# Minibinder design review: an anti-anti-sigma factor

The target is an anti-anti-sigma factor from Thermomonosporaceae.

Target sequence: MEVNPEFDDGILKIVRTFEPEGLRVEGELDAARHSVFAEQLRRLRSGRNVHLDLSRLGFIDLGGLHLLAKHATRLPADAALVLDHLSPDVESVIDMVGWHRLPGLARGRRLAETGGNA

Starting binder sequence: SEEDKKELKELQDENAEAVMNGESDEEVYEILIKIIEILLKIIPSEKKKKILRKRGRKLKGYI

Predicted complex (target, then binder):
Amino acid sequence: MEVNPEFDDGILKIVRTFEPEGLRVEGELDAARHSVFAEQLRRLRSGRNVHLDLSRLGFIDLGGLHLLAKHATRLPADAALVLDHLSPDVESVIDMVGWHRLPGLARGRRLAETGGNA
Amino acid sequence: SEEDKKELKELQDENAEAVMNGESDEEVYEILIKIIEILLKIIPSEKKKKILRKRGRKLKGYI
């Protein structure tokens, strides 16, 4: 259980996770937090799948999603940025801007486990 | 409209290619702004439009 967050300013909280390796992102990821979030993505190991737990994400803007898309395309060909607990609203936005087909950006486990094709 | 849907598809493809090719943030953001403009015309729900505007806020000023 991670007790010390990598970042917490009362609006955005980023916690390192293990098994699988990744981050849990909580709260709101807006323009003011893009720099710190980009740094946390850069610190993730690049040779393996990396998971983002989005179950507690309340909001993300298009700039934040762009950071995810860029990171995913820069991973090795056999690794992916896996989005766990991706909300339908955010999934729809990814689809509407055309990033659902990016190699390296994958959907992971969802709370409801419904087979959705976005 | 059919013209809007066609333009949206072309922009979506352009956007994906820009990211895959490592184009600058400015180039990607310009495409995103055009996509948002079309989506605001197509989406009937005012609630969804409001959220979309919030997600696209400050694209021009963000670097």

All structures and binding effects here are computed, not measured, and may be mistaken.

## 1. Q12I+I43V+K58Y

With Q12I+I43V+K58Y, the binder is less likely to bind, by the model, so the starting design remains the running best. In the binder's first helix, Q12 hydrogen-bonds to the backbone of target M96 and rests against M96, V97 and G98. Isoleucine cannot make that bond and touches only M96. The binder's loop residue 43 loses a faint contact with M96, while Y58 in the third helix gains target A31 and H34. The lost bond is a plausible cause, though the edits are not separated.

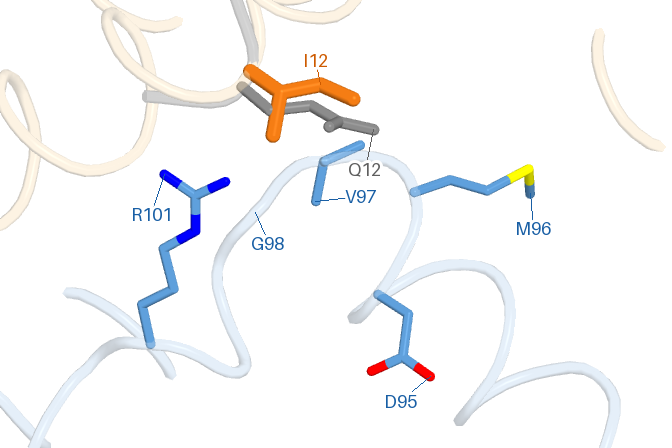
Q12I near target M96, V97 and G98, with the old side chain in gray, the new one in orange and target residues in blue. Each close-up shows one of several predicted models, with close polar atoms joined by dashes; the description keeps to bonds found in a majority of the models.

## 2. L39W+L59N+Y62L

The modelled interface deteriorates sharply with L39W+L59N+Y62L, and the edits are dropped. In the second helix, W39 still meets target M96, as leucine does. In the third, N59 gives up a hydrophobic contact with target L62, and the binder's residue 62 loses its light touch on target A31 and H34. The whole binder shifts, and its R55 loses its hydrogen bonds to target I60 and L62. Added bulk, lost hydrophobic surface or both could be responsible.

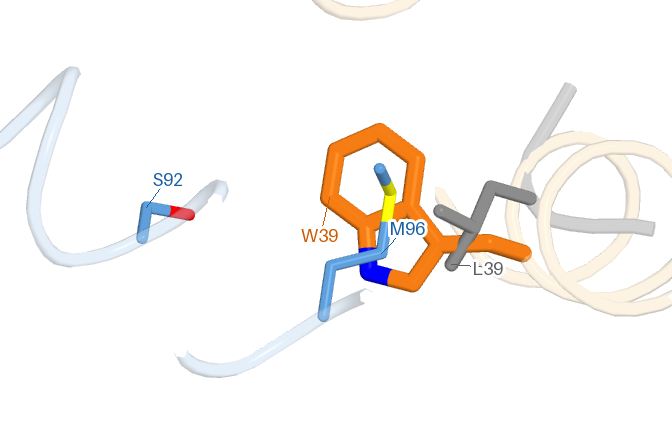
L39W beside target S92 and M96.

## 3. M20L+K54T+G56D

The variant M20L+K54T+G56D is far inferior by the score and is set aside. Binder L20 keeps methionine's contacts with target L102 and P103 and adds T73. T54 still lies against target F59, and residue 56 only grazes target L62 either way. These contacts do not explain the decline. Threonine and aspartate are both mediocre helix formers, so a less stable third helix is one possibility.

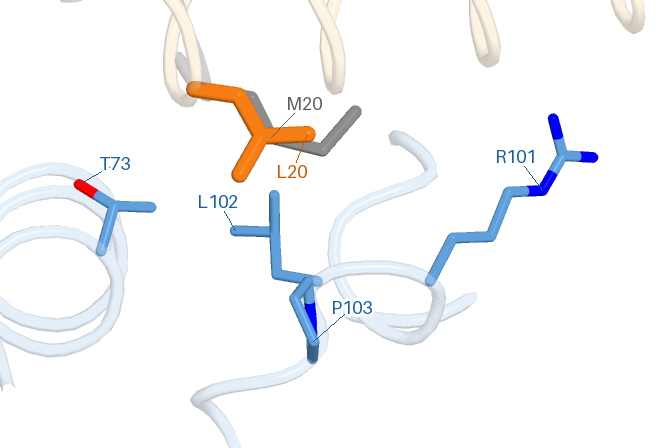
M20L with target T73, L102 and P103.

## 4. V28T

V28T makes the binder less likely to bind, by the model, and valine stays. Both side chains reach from the second helix to target H66. They are almost the same shape, but threonine swaps a methyl group for a hydroxyl and gains no hydrogen bond to the target. This suggests that the spot prefers a nonpolar surface.

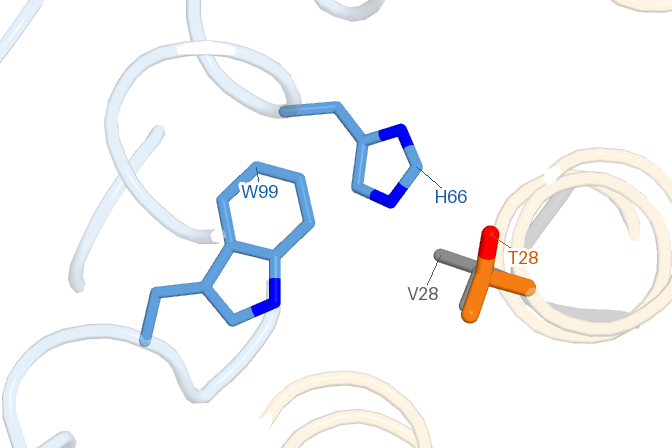
V28T next to target H66 and W99.

## 5. K54L

K54L is inferior by the score and is not kept. Binder K54 lies along target F59, whereas L54 meets target L62 and V93 and takes over the backbone hydrogen bond to L62 from binder R55. R55 also loses target F59 and I60. The third helix appears to reseat itself, perhaps to bury the leucine. New salt bridges from binder K50 and R53 to target D89 and E28, respectively, do not make up the difference.

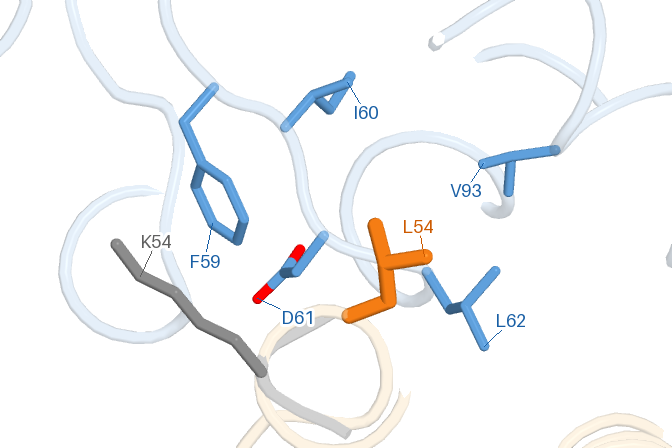
K54L among target F59, I60, L62 and V93.

## 6. L59F

Under L59F the modelled interface deteriorates, so the running best is unchanged. This third-helix residue touches target L62 as either leucine or phenylalanine, and the contacts offer no clear explanation. The rigid ring finds no additional partner and may simply fit less well than a branched aliphatic chain.

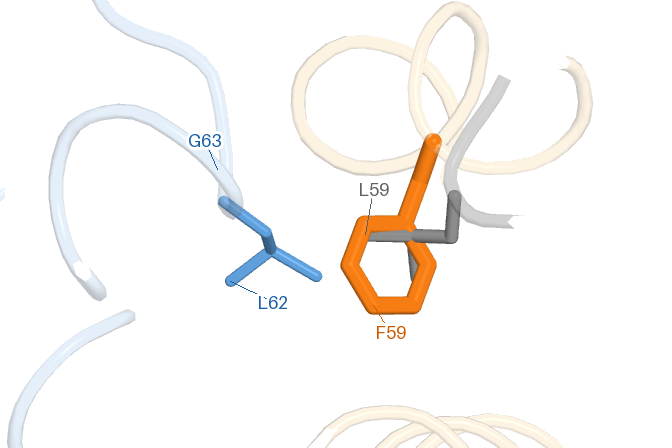
Binder edit L59F beside target L62 and G63.

## 7. I35F

The I35F variant is much less likely to bind, by the model, and is discarded. From the second helix, I35 sits against target V97. Phenylalanine reaches M96 as well, and binder Y62 gains a hydrogen bond to target H34. More contact therefore does not mean a better prediction. The ring may crowd a space already well filled by isoleucine.

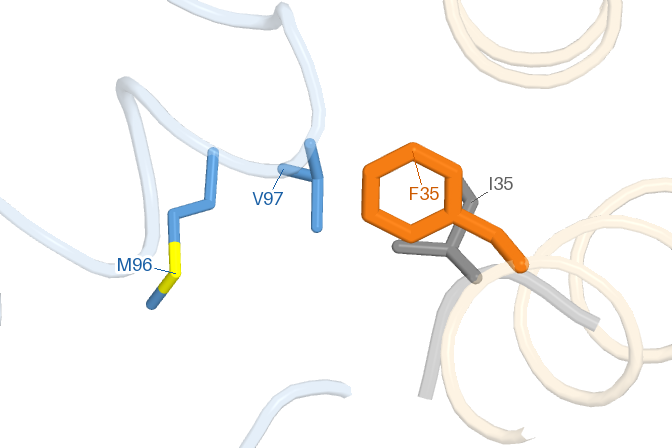
I35F facing target M96 and V97.

## 8. D25W

D25W is markedly inferior by the score, and aspartate is retained. Near the start of the second helix, D25 touches target H66 and forms a salt bridge with target K70. Tryptophan loses the bridge and lies against G63 and H66, while binder Y29 loses its own contact with H66. Either the missing charge or the intruding bulk could matter, and this variant alone cannot distinguish them.

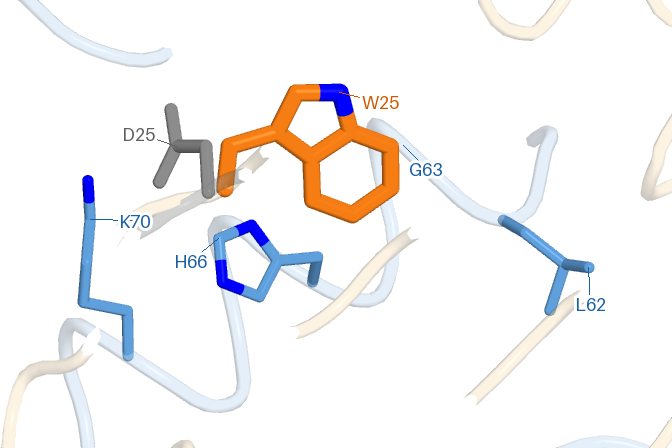
D25W with target G63, H66 and K70.

## 9. E17H+M20E+K54R

With E17H+M20E+K54R the modelled interface holds about level, and the running best stands. Binder residue 17 has no lasting contact with the target in either form. E20 keeps target L102 but loses P103, and R54 rests on target F59 as lysine does. Unless the effects cancel, position 20 tolerates a charge and position 54 accepts another long basic side chain.

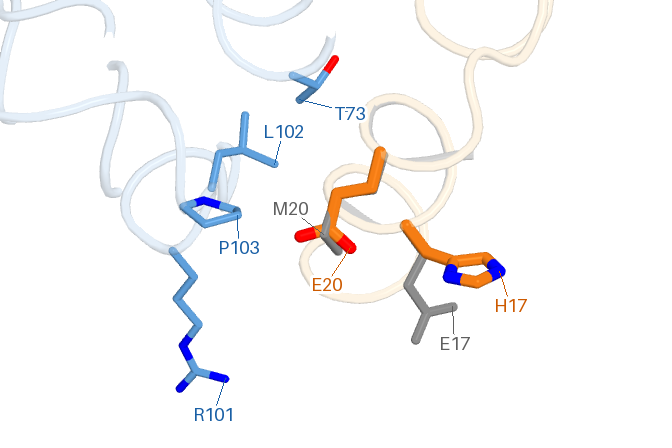
M20E and E17H near target R101, L102 and P103.

## 10. Q12E

Q12E leaves the binder less likely to bind, by the model, and is not adopted. Glutamate keeps the contacts with target V97 and G98 but loses M96, including the backbone hydrogen bond. It has glutamine's shape without the amide that can donate to a carbonyl. Since isoleucine in variant 1 loses the same bond, a donor seems to suit this position.

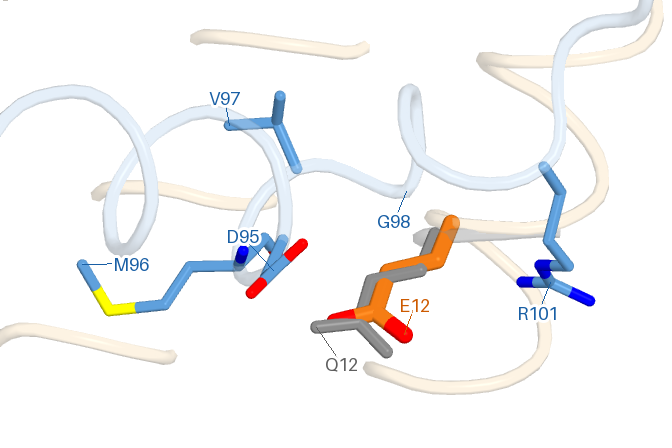
Q12E alongside target M96, V97 and G98.

## 11. R55I

The modelled interface deteriorates greatly with R55I, which is rejected. In the third helix, R55 touches target F59 and V93, bonds to the backbone of I60, and uses its own backbone to bond to L62. Isoleucine keeps only V93. Binder Q12, I36 and K54 also lose contacts with target V97, L62 and F59, respectively. Polar contact with this target loop probably helps hold the whole binder in place.

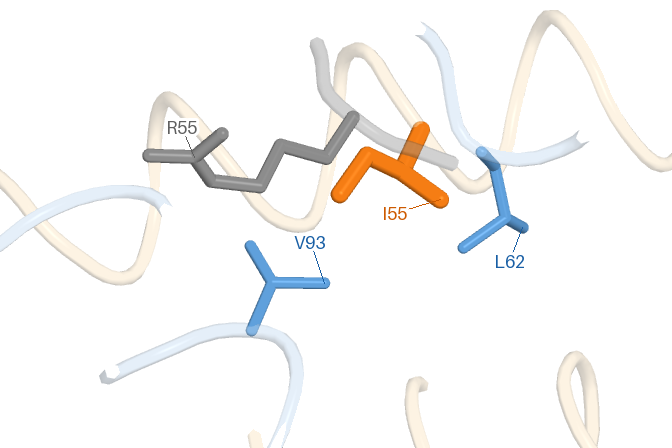
R55I near target L62 and V93, with the old binder laid onto the new pose.

## 12. E26K+K47H+R55Q

E26K+K47H+R55Q is superior by the score, and all three edits enter the running best. Binder Q55 hydrogen-bonds to the backbones of target I60 and L62 and nestles against D61 and L62, giving up arginine's contacts with F59 and V93. An amide can both donate and accept, which suits exposed backbone.

Also in the third helix, H47 touches and hydrogen-bonds to target D89, where lysine has no stable partner. Residue 26 stays clear of the target. Binder Y29 and K58 gain target G63 and F59, respectively, while I36 loses target L62. The new hydrogen bonds may explain the gain, but no single edit can be credited.

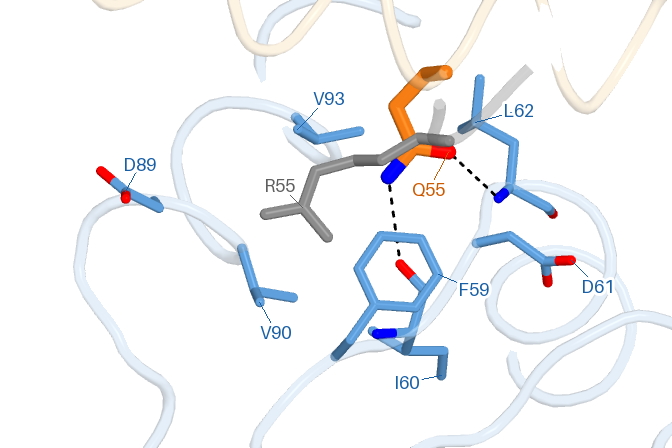
R55Q with target F59, I60, D61 and L62.

## 13. D25A

D25A is about level by the score with the new running best, which keeps aspartate. Alanine loses the salt bridge to target K70 and only brushes H66, and binder V19 also loses K70. The bridge thus appears dispensable. Although the background differs from variant 8, this points to tryptophan's bulk as the likelier problem there.

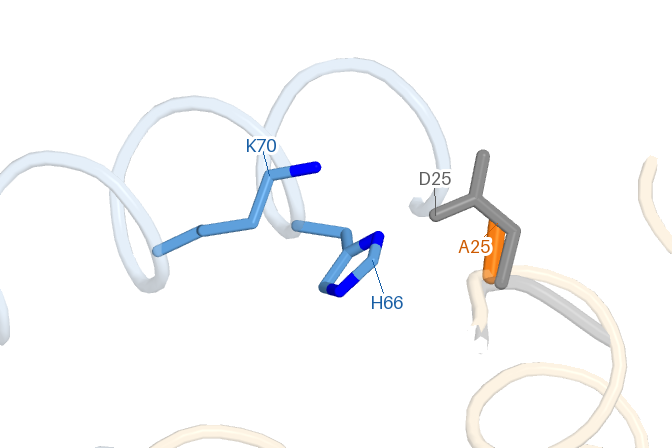
D25A beside target H66 and K70.

## 14. Y62F

With Y62F the binder is about as likely to bind, by the model, and tyrosine stays. In the running best, Y62 at the end of the third helix lies against target A31, H34 and D61 and hydrogen-bonds to D61. Phenylalanine keeps A31 and H34 but loses D61. The hydroxyl seems to add little, perhaps because water is an equally good partner.

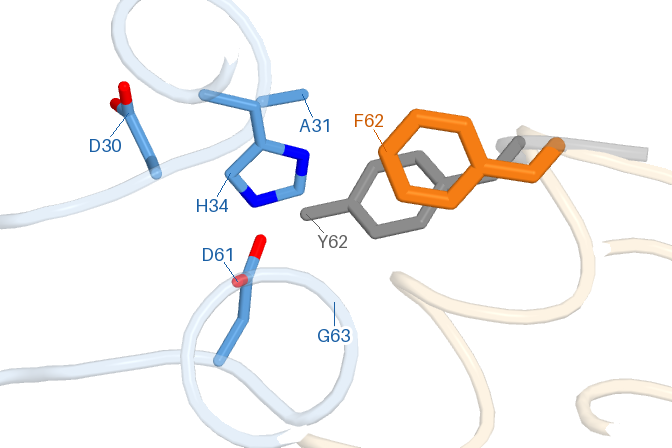
Binder edit Y62F near target A31, H34 and D61.

## 15. V28R+L39I+Q55L

V28R+L39I+Q55L is far less likely to bind, by the model, and is not carried forward. The binder cannot be placed reliably, so its new contacts are unknown. In the running best, V28 meets target H66, L39 meets target M96, and Q55 bonds to the backbones of target I60 and L62. Leucine cannot make those side-chain bonds, and arginine puts a large charged group where even threonine fares poorly. Any of the three edits may contribute.

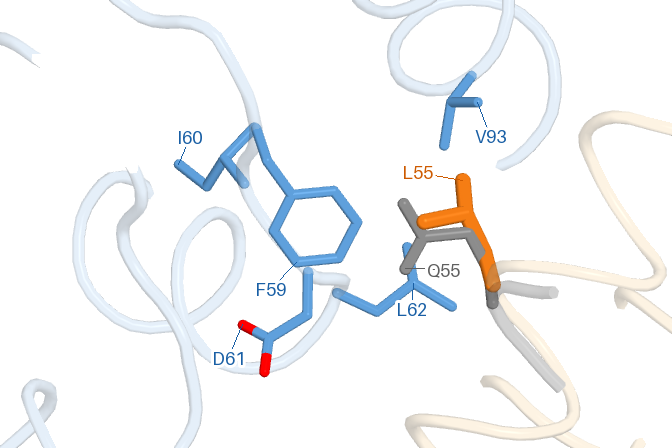
Q55L with target I60, D61 and L62.

## 16. A16I

The modelled interface improves with A16I, which joins the running best. From the first helix, A16 only skims target G98, W99 and L102, whereas isoleucine sits firmly against G98 and R101. Binder D13 gains a salt bridge to target R101, N15 a hydrogen bond to W99, and V19 a contact with L102. The larger side chain probably fills spare room and settles the helix against the target.

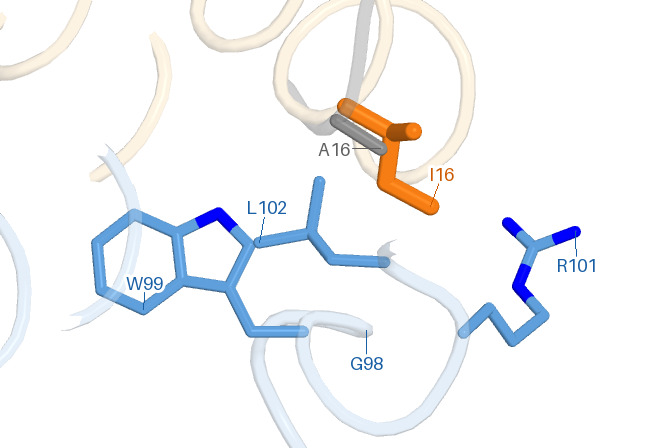
A16I among target G98, W99, R101 and L102.

## The best design and what the target wants

The best design carries A16I+E26K+K47H+R55Q. It is far superior to the start by the score, and its interface is predicted with confidence.

Final binder sequence: SEEDKKELKELQDENIEAVMNGESDKEVYEILIKIIEILLKIIPSEHKKKILRKQGRKLKGYI

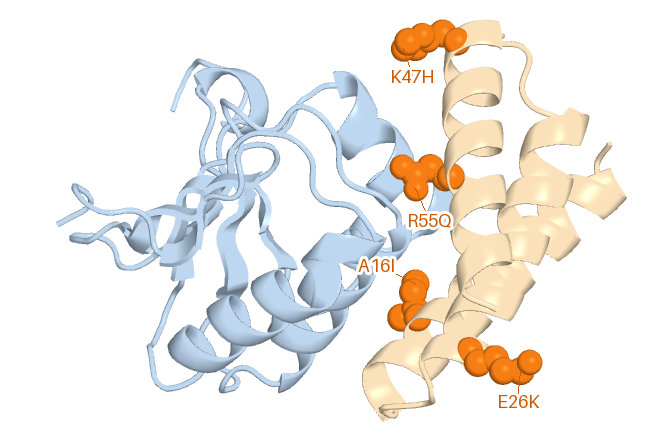
The final complex, with the target in pale blue, the binder in pale orange and side chains that differ from the start as orange spheres.

The predictions favor hydrogen bonds to exposed target backbone. Binder Q12 bonds to M96, N15 to V97, and Q55 to I60 and L62. Glutamine is the best-supported choice at 12 and 55, though Q55 arrives together with K26 and with H47, which reaches target D89. Every variant with an aliphatic residue at 12 or 55 fares worse, as does glutamate at 12.

Around these bonds, the model prefers medium-sized nonpolar side chains: binder I16 on target G98 and R101, V28 on H66, I35 on V97, and L59 on L62. Binder V19 and L32 on target W99, and L39 on M96, complete the hydrophobic surface, though none is tested alone. Added bulk helps at 16, where alanine seems to leave room, but aromatic rings at 25, 35 and 59 are disfavored.

The edges look more forgiving. Binder position 25 accepts aspartate or alanine, 62 accepts tyrosine or phenylalanine, and 20 appears to tolerate glutamate. At 54, the predictions favor a long basic side chain along target F59 and argue against leucine, which rearranges the third helix's contacts.